# An antibody Fv against the terminase small subunit

Target, the terminase small subunit: MGNCEKNDWTKTKQYRNLKRFMIQDLENAGLNREPYLDMVGQYMAFWVQLQMLNQDINERGICVEYQNGNNQMGVTDNKSVAAAVRVNARMESILASLGYKARALKSGASAASGEDDEL

Starting Fv: VH: QVQLQQSGAEVKKPGESLKISCKGSGYSFTIFDIGWVRQMPGKGLEWMGIIDPAKSKTRYSPSFQGQVTISADKSISTAYMQWSSLKASDTAMYYCARIANNVVPTPFTRRLRYINIWGQGTMVTVSS VL: DIQMTQSPSTLSASVGDRVTITCRASQSVDDDVAWYQQKPGKAPKLLIYQASLLQSGVPSRFSGSESGTEFTLTISSLQPDDFATYYCQQYYKLLFTFGQGTKLEIK

Here is the predicted structure of the unmutated complex.
Amino acid sequence: MGNCEKNDWTKTKQYRNLKRFMIQDLENAGLNREPYLDMVGQYMAFWVQLQMLNQDINERGICVEYQNGNNQMGVTDNKSVAAAVRVNARMESILASLGYKARALKSGASAASGEDDEL
Amino acid sequence: QVQLQQSGAEVKKPGESLKISCKGSGYSFTIFDIGWVRQMPGKGLEWMGIIDPAKSKTRYSPSFQGQVTISADKSISTAYMQWSSLKASDTAMYYCARIANNVVPTPFTRRLRYINIWGQGTMVTVSS
Amino acid sequence: DIQMTQSPSTLSASVGDRVTITCRASQSVDDDVAWYQQKPGKAPKLLIYQASLLQSGVPSRFSGSESGTEFTLTISSLQPDDFATYYCQQYYKLLFTFGQGTKLEIK
Repeated sequence: MGNCEKNDWTKTKQYRNLKRFMIQDLENAGLNREPYLDMVGQYMAFWVQLQMLNQDINERGICVEYQNGNNQMGVTDNKSVAAAVRVNARMESILASLGYKARALKSGASAASGEDDEL
Repeated sequence: QVQLQQSGAEVKKPGESLKISCKGSGYSFTIFDIGWVRQMPGKGLEWMGIIDPAKSKTRYSPSFQGQVTISADKSISTAYMQWSSLKASDTAMYYCARIANNVVPTPFTRRLRYINIWGQGTMVTVSS
Repeated sequence: DIQMTQSPSTLSASVGDRVTITCRASQSVDDDVAWYQQKPGKAPKLLIYQASLLQSGVPSRFSGSESGTEFTLTISSLQPDDFATYYCQQYYKLLFTFGQGTKLEIK
């Protein structure tokens, strides 16, 4: 609560650009109306929540250290991870209901598919 | 407590080899990338390179490509920087850094790659 | 490469002053900019990420803002603890780059 009160993800360029993209996409599809507008609103609310949960994971680092040798995330005791997974699942469900496909997500605003970010 | 603990200061002569270490503790080492930053005496911060310790994949800044080797041993939660032949111009403070990660993927959002944890630094002095 | 040009290089100010440090990116970096504070002999410390978001534990007198490719760090009322060197950094592309630094000195 205290740390979250200082940060307002709705004021970031990422938030504004994503919301604009999703609304424009609805308009282009002739769906710029209810209930689709409400679904975009819900998606953006969960998007903010997910950013805050990932912020907590980055800041507290209370995950138990372990070795499994693969790309797996090793977490225990940080409840934000389980919550983030549930929020992400809800966001994916909304995207599916809005008709998004994987290729459309990659061609959308701010998609995390740039080759310059890959190791 | 999340921290990066670096190996101690080094005094070396030109031509000698050196491997410095950065041990991560208090978190799951392989879910965050580790970066390295150089700071020459009285100068600013310079990005050197990054490693994904889970995959042992590296990317170097062009200025440092071929000049150093970045590696990691995930079994002991440790990243390394290594010189095969030090030069006097390698005299600097070297920081390791933990890079933020979207631990749970965020659709439509670029990866956040700011430095959220810094090691204490390893001073390397190379002089005749 | 994305260049981050910081200004001023050195800034002299008194306790209680409002100070502003500017960083300009050579191309669009969205809001993928961080600010770090470094005191002599110490490791840098994260202050701001995503141009405007405050790292946990950083005093609210620090703030960040953006306009196009220009990014600003502001200290609303300078405290003795704030005399340090400040760096911006872009993380829009993996080849991260830092600004040259701004040394904030006591007047």

Binder residues carry H: for the heavy chain or L: for the light, and unprefixed residues are the target's. Numbering is sequential along each chain.

The site is mostly helical. CDR-H3 reaches from L18 across W47 to N58, while CDR-L2 lies near W9. CDR-H2 and CDR-L3 meet the target's acidic tail, which ends at L119.

All structures and binding outcomes here are predicted, not measured. Each mutant is built on the incumbent, the best design so far, and compared with it.

## CDR-L2 and the target's N-terminus

Is L:L54E predicted to bind more tightly than the starting design? No, binding is essentially unchanged, so the replacement is dropped. Glutamate trades leucine's packing on K6 for a salt bridge and keeps the backbone hydrogen bond to N7, apparently an even exchange.

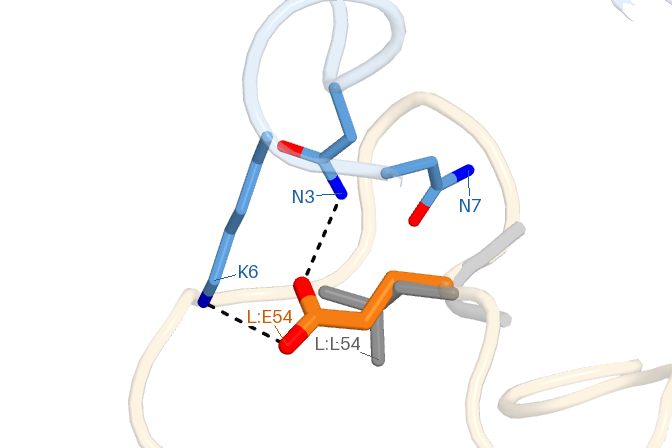
L:L54E near N3, K6 and N7, with the old side chain gray, the new one orange and target residues blue. Dashes in these pictures mark polar contacts in a single prediction; a bond that most other predictions lack is treated as absent in the text.

What does L:S52D/L:L53N do to the modelled interaction? It loosens it greatly, and the incumbent stays. L:S52 has no regular contact, but L:L53 rests on N7, W9 and T12. Losing that nonpolar cover may hurt, though the mutant's placement is too uncertain to tell.

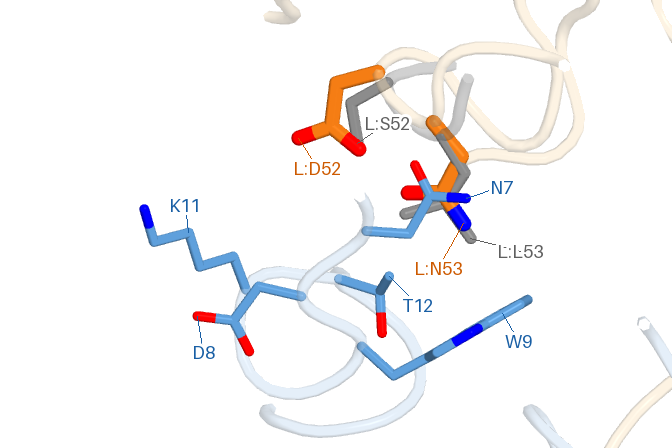
L:S52D/L:L53N with N7, W9 and T12.

## CDR-H3 and the light-chain framework

Is H:V103L/H:V104F a stronger predicted binder than the incumbent? Yes, stronger, and both replacements carry forward. H:L103 still touches I57 and now makes the backbone hydrogen bond to N54 that H:V104 supplied. H:F104 keeps L50, A84 and V85, exchanging N88 for V81. Larger hydrophobic side chains probably fill this surface better, though neither can be credited alone.

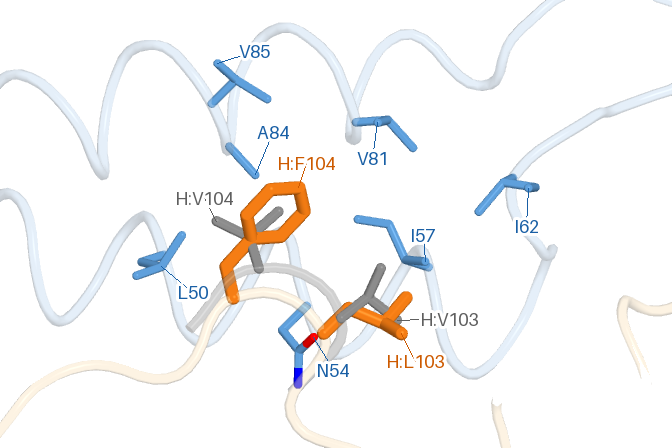
H:V103L/H:V104F among L50, I57, V81, A84 and V85.

Does L:Y49F make a better or a worse binder in the prediction? A better one, which becomes the incumbent. The ring still lies against W9 and Q55 but loses its hydrogen bond to Q55. Nearby, L:L54 bonds to Q55 through its backbone, and L:Q55 and L:S56 reach E59. Removing the hydroxyl may let CDR-L2 settle closer.

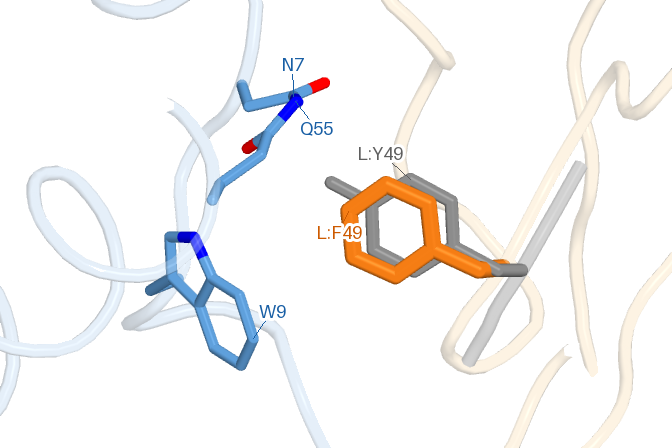
L:Y49F beside W9 and Q55.

## CDR-L3 and the acidic tail

Is L:F49Y/L:K93F expected to bind more tightly than the incumbent? No, binding is weaker, and both replacements are discarded. Tyrosine regains its hydrogen bond to Q55, while L:L54 loses its own. L:F93 touches E115 but gives up lysine's salt bridge with D116. Undoing the previous gain probably costs something, leaving the share due to L:K93F unclear.

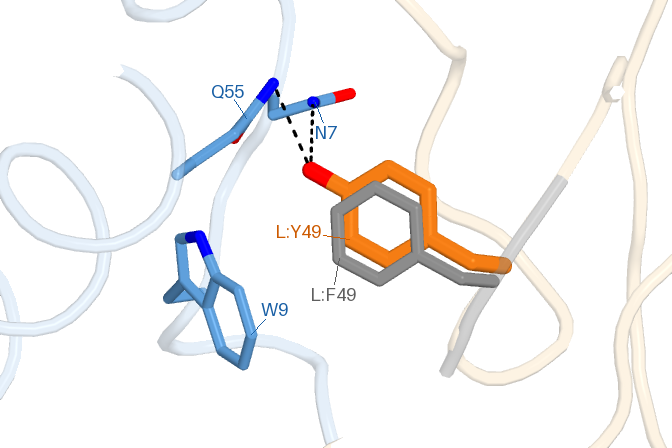
L:F49Y beside W9 and Q55.

How does L:K93R affect the computed interaction? It holds about level, so lysine stays. Arginine only grazes G114 and D116, and the salt bridge disappears, suggesting that this bridge is not essential.

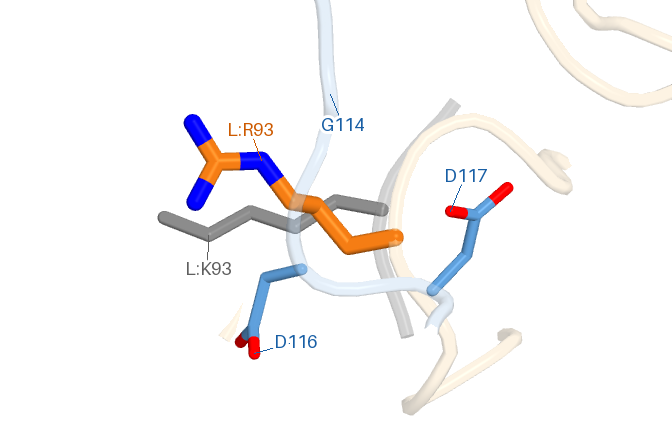
L:K93R near G114, D116 and D117.

## The CDR-H3 tip and neighboring loops

Is H:F108I/L:S56Y predicted to be stronger than the incumbent? No, it is much weaker and is set aside. H:F108 nestles among L18, F21 and Y100, whereas isoleucine touches L18, L105 and A109, abandoning both aromatic partners. L:Y56 packs against G2 and E59 but loses serine's backbone hydrogen bond to E59. The missing ring at H:108 is a plausible cause, though either replacement could contribute.

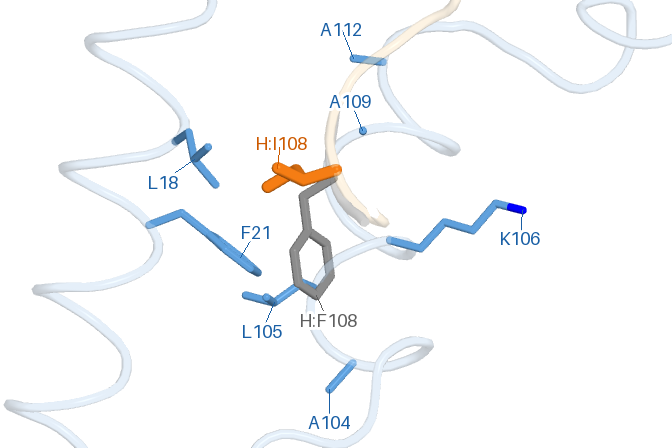
H:F108I among L18, F21, L105 and A109.

Would you expect H:T109E/L:L53N to improve or worsen the binder? The prediction is far worse, so the incumbent remains. Glutamate keeps threonine's hydrogen bond to W47 and adds one to Q51, but L:N53 retains only W9, losing N7 and T12. Two CDR-H3 backbone bonds to N54 also vanish. Both mutants carrying L:L53N fare badly, which suggests that leucine matters without proving it.

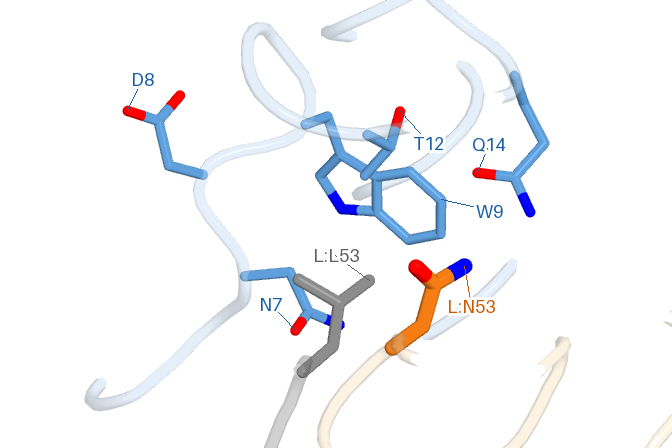
L:L53N with N7, W9 and T12.

## The edges of the site

Does H:R59G/L:D31N bind more tightly than the incumbent in the model? No, binding is weaker, and neither replacement is kept. Glycine cannot make arginine's hydrogen bond to the D116 backbone and only brushes L119. L:N31 still touches K13 but no longer bonds to its backbone. Each replacement also removes a charge that complements the nearby target surface, so either could be responsible.

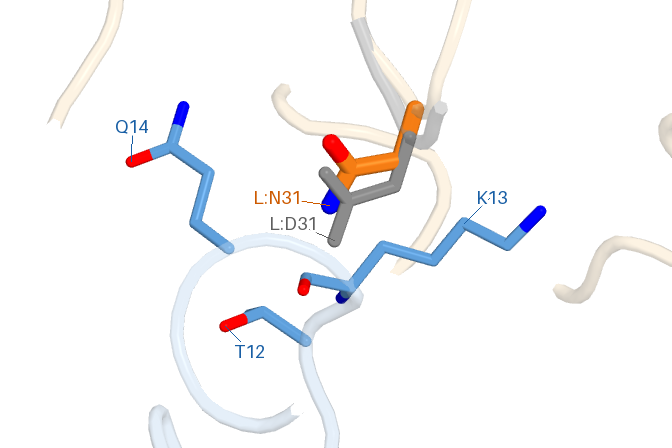
L:D31N beside T12, K13 and Q14.

What does L:Y92F do to the predicted interaction? Nothing notable, and tyrosine is retained. The ring goes from skimming D117 to resting on E115, and the hydroxyl appears to contribute little.

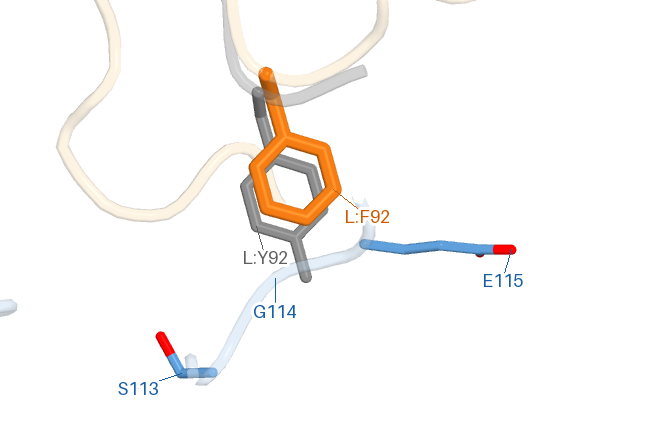
L:Y92F near S113, G114 and E115.

## CDR-H3 along the N54 helix

Is H:R98P/H:F104Y a stronger computed binder than the incumbent? No, it is far weaker and goes no further. Proline loses arginine's hydrogen bond to the N58 backbone and may distort the base of the loop. H:Y104 touches V81, A84 and V85 but leaves L50 and N88, perhaps because its hydroxyl suits this largely nonpolar patch poorly. The backbone bonds to N54 disappear too, and the two replacements' effects cannot be separated.

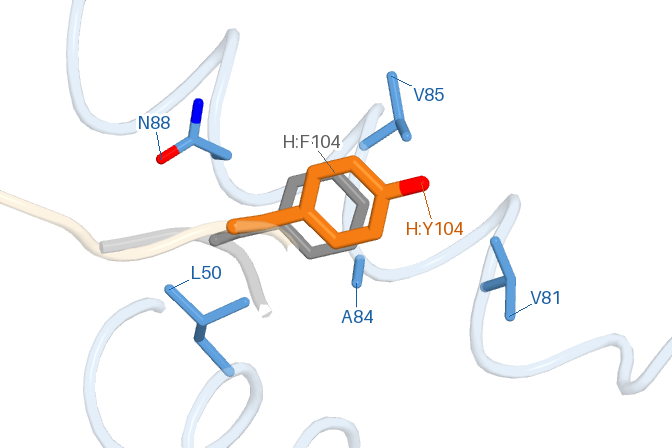
H:F104Y among L50, V81, A84, V85 and N88.

Does H:L103S/L:Q55S give a better or a worse predicted binder? Neither; it stays comparable, and the incumbent stands. H:L103 loses its N54 backbone bond and I57 packing, while L:Q55 loses its N3 backbone bond and E59 packing. Both serines make only glancing contact, so the contacts do not explain the tolerance. The result hints that H:F104 matters more than H:L103.

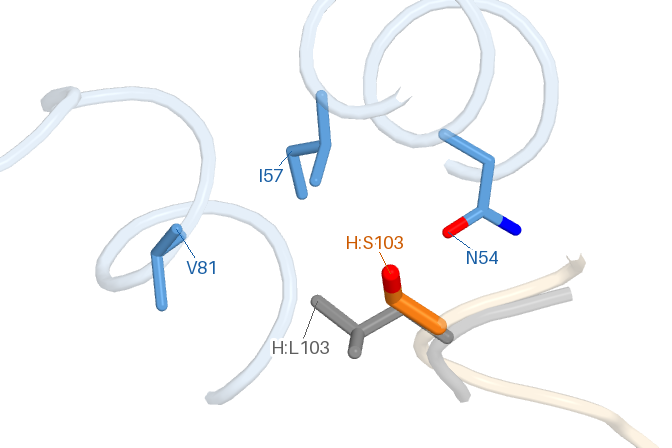
H:L103S near N54, I57 and V81.

## The surfaces around L119 and W9

Is H:D33Y/L:L54F predicted to bind more tightly than the incumbent? Yes, much more tightly, and it takes over as the incumbent. H:D33 scarcely reaches L119, whereas tyrosine packs against it and hydrogen-bonds to its backbone. The replacement also removes a negative charge near the acidic tail. L:F54 keeps the backbone bonds to N7 and Q55 and adds packing on N7. Either ring, or both, may supply the gain.

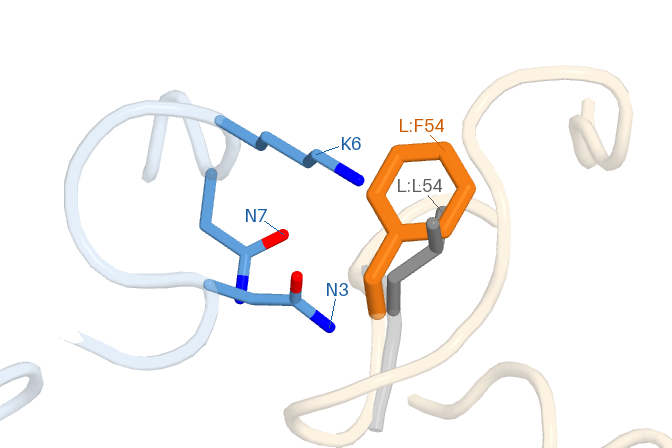
L:L54F near N3, K6 and N7.

How does H:A100G/L:F49T change the modelled interaction? It loosens it sharply, and both replacements are dropped. H:100 hardly meets N58 as either alanine or glycine, but threonine at L:49 loses the ring's contacts with W9 and Q55. CDR-H3 also sheds hydrogen bonds to N54 and W47. Lost aromatic packing, a more flexible loop, or both could explain this.

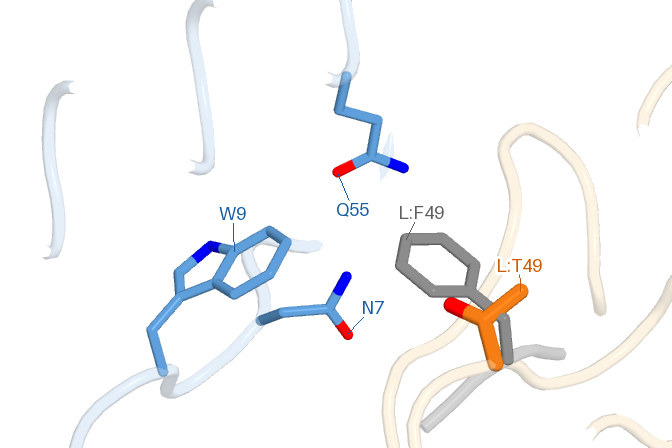
L:F49T beside W9 and Q55.

## What this target wants

The best design carries H:D33Y/H:V103L/H:V104F/L:Y49F/L:L54F. It has a confidently modelled interface and is predicted to bind far better than the start.

Its sequence: VH: QVQLQQSGAEVKKPGESLKISCKGSGYSFTIFYIGWVRQMPGKGLEWMGIIDPAKSKTRYSPSFQGQVTISADKSISTAYMQWSSLKASDTAMYYCARIANNLFPTPFTRRLRYINIWGQGTMVTVSS VL: DIQMTQSPSTLSASVGDRVTITCRASQSVDDDVAWYQQKPGKAPKLLIFQASLFQSGVPSRFSGSESGTEFTLTISSLQPDDFATYYCQQYYKLLFTFGQGTKLEIK

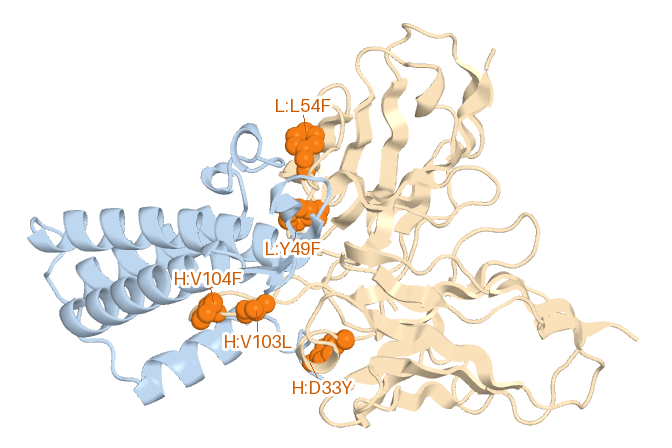
The whole final complex, with the target pale blue, the binder pale orange and side chains that differ from the start as orange spheres.

The predictions favor large nonpolar side chains on the helices: H:F104 against L50, A84 and V85, H:F108 among L18, F21 and Y100, and L:F49 with L:L53 on W9. They also favor the pairing of H:Y33 on L119 with L:F54 on N7. Only the preference for phenylalanine over tyrosine at L:49 comes from an isolated replacement.

Polar contacts frame this packing. The favored designs keep CDR-H3 hydrogen-bonded to N54 and N58, with H:R98 at its base, H:R59 facing the acidic tail and L:D31 beside K13.

The predictions tolerate L:Y92F, L:K93R and H:L103S/L:Q55S. On the evidence of paired replacements, they discourage smaller side chains at H:108 and L:49, asparagine at L:53, a hydroxyl on the H:104 ring, and proline or glycine at H:98, H:100 and H:59 as tried here.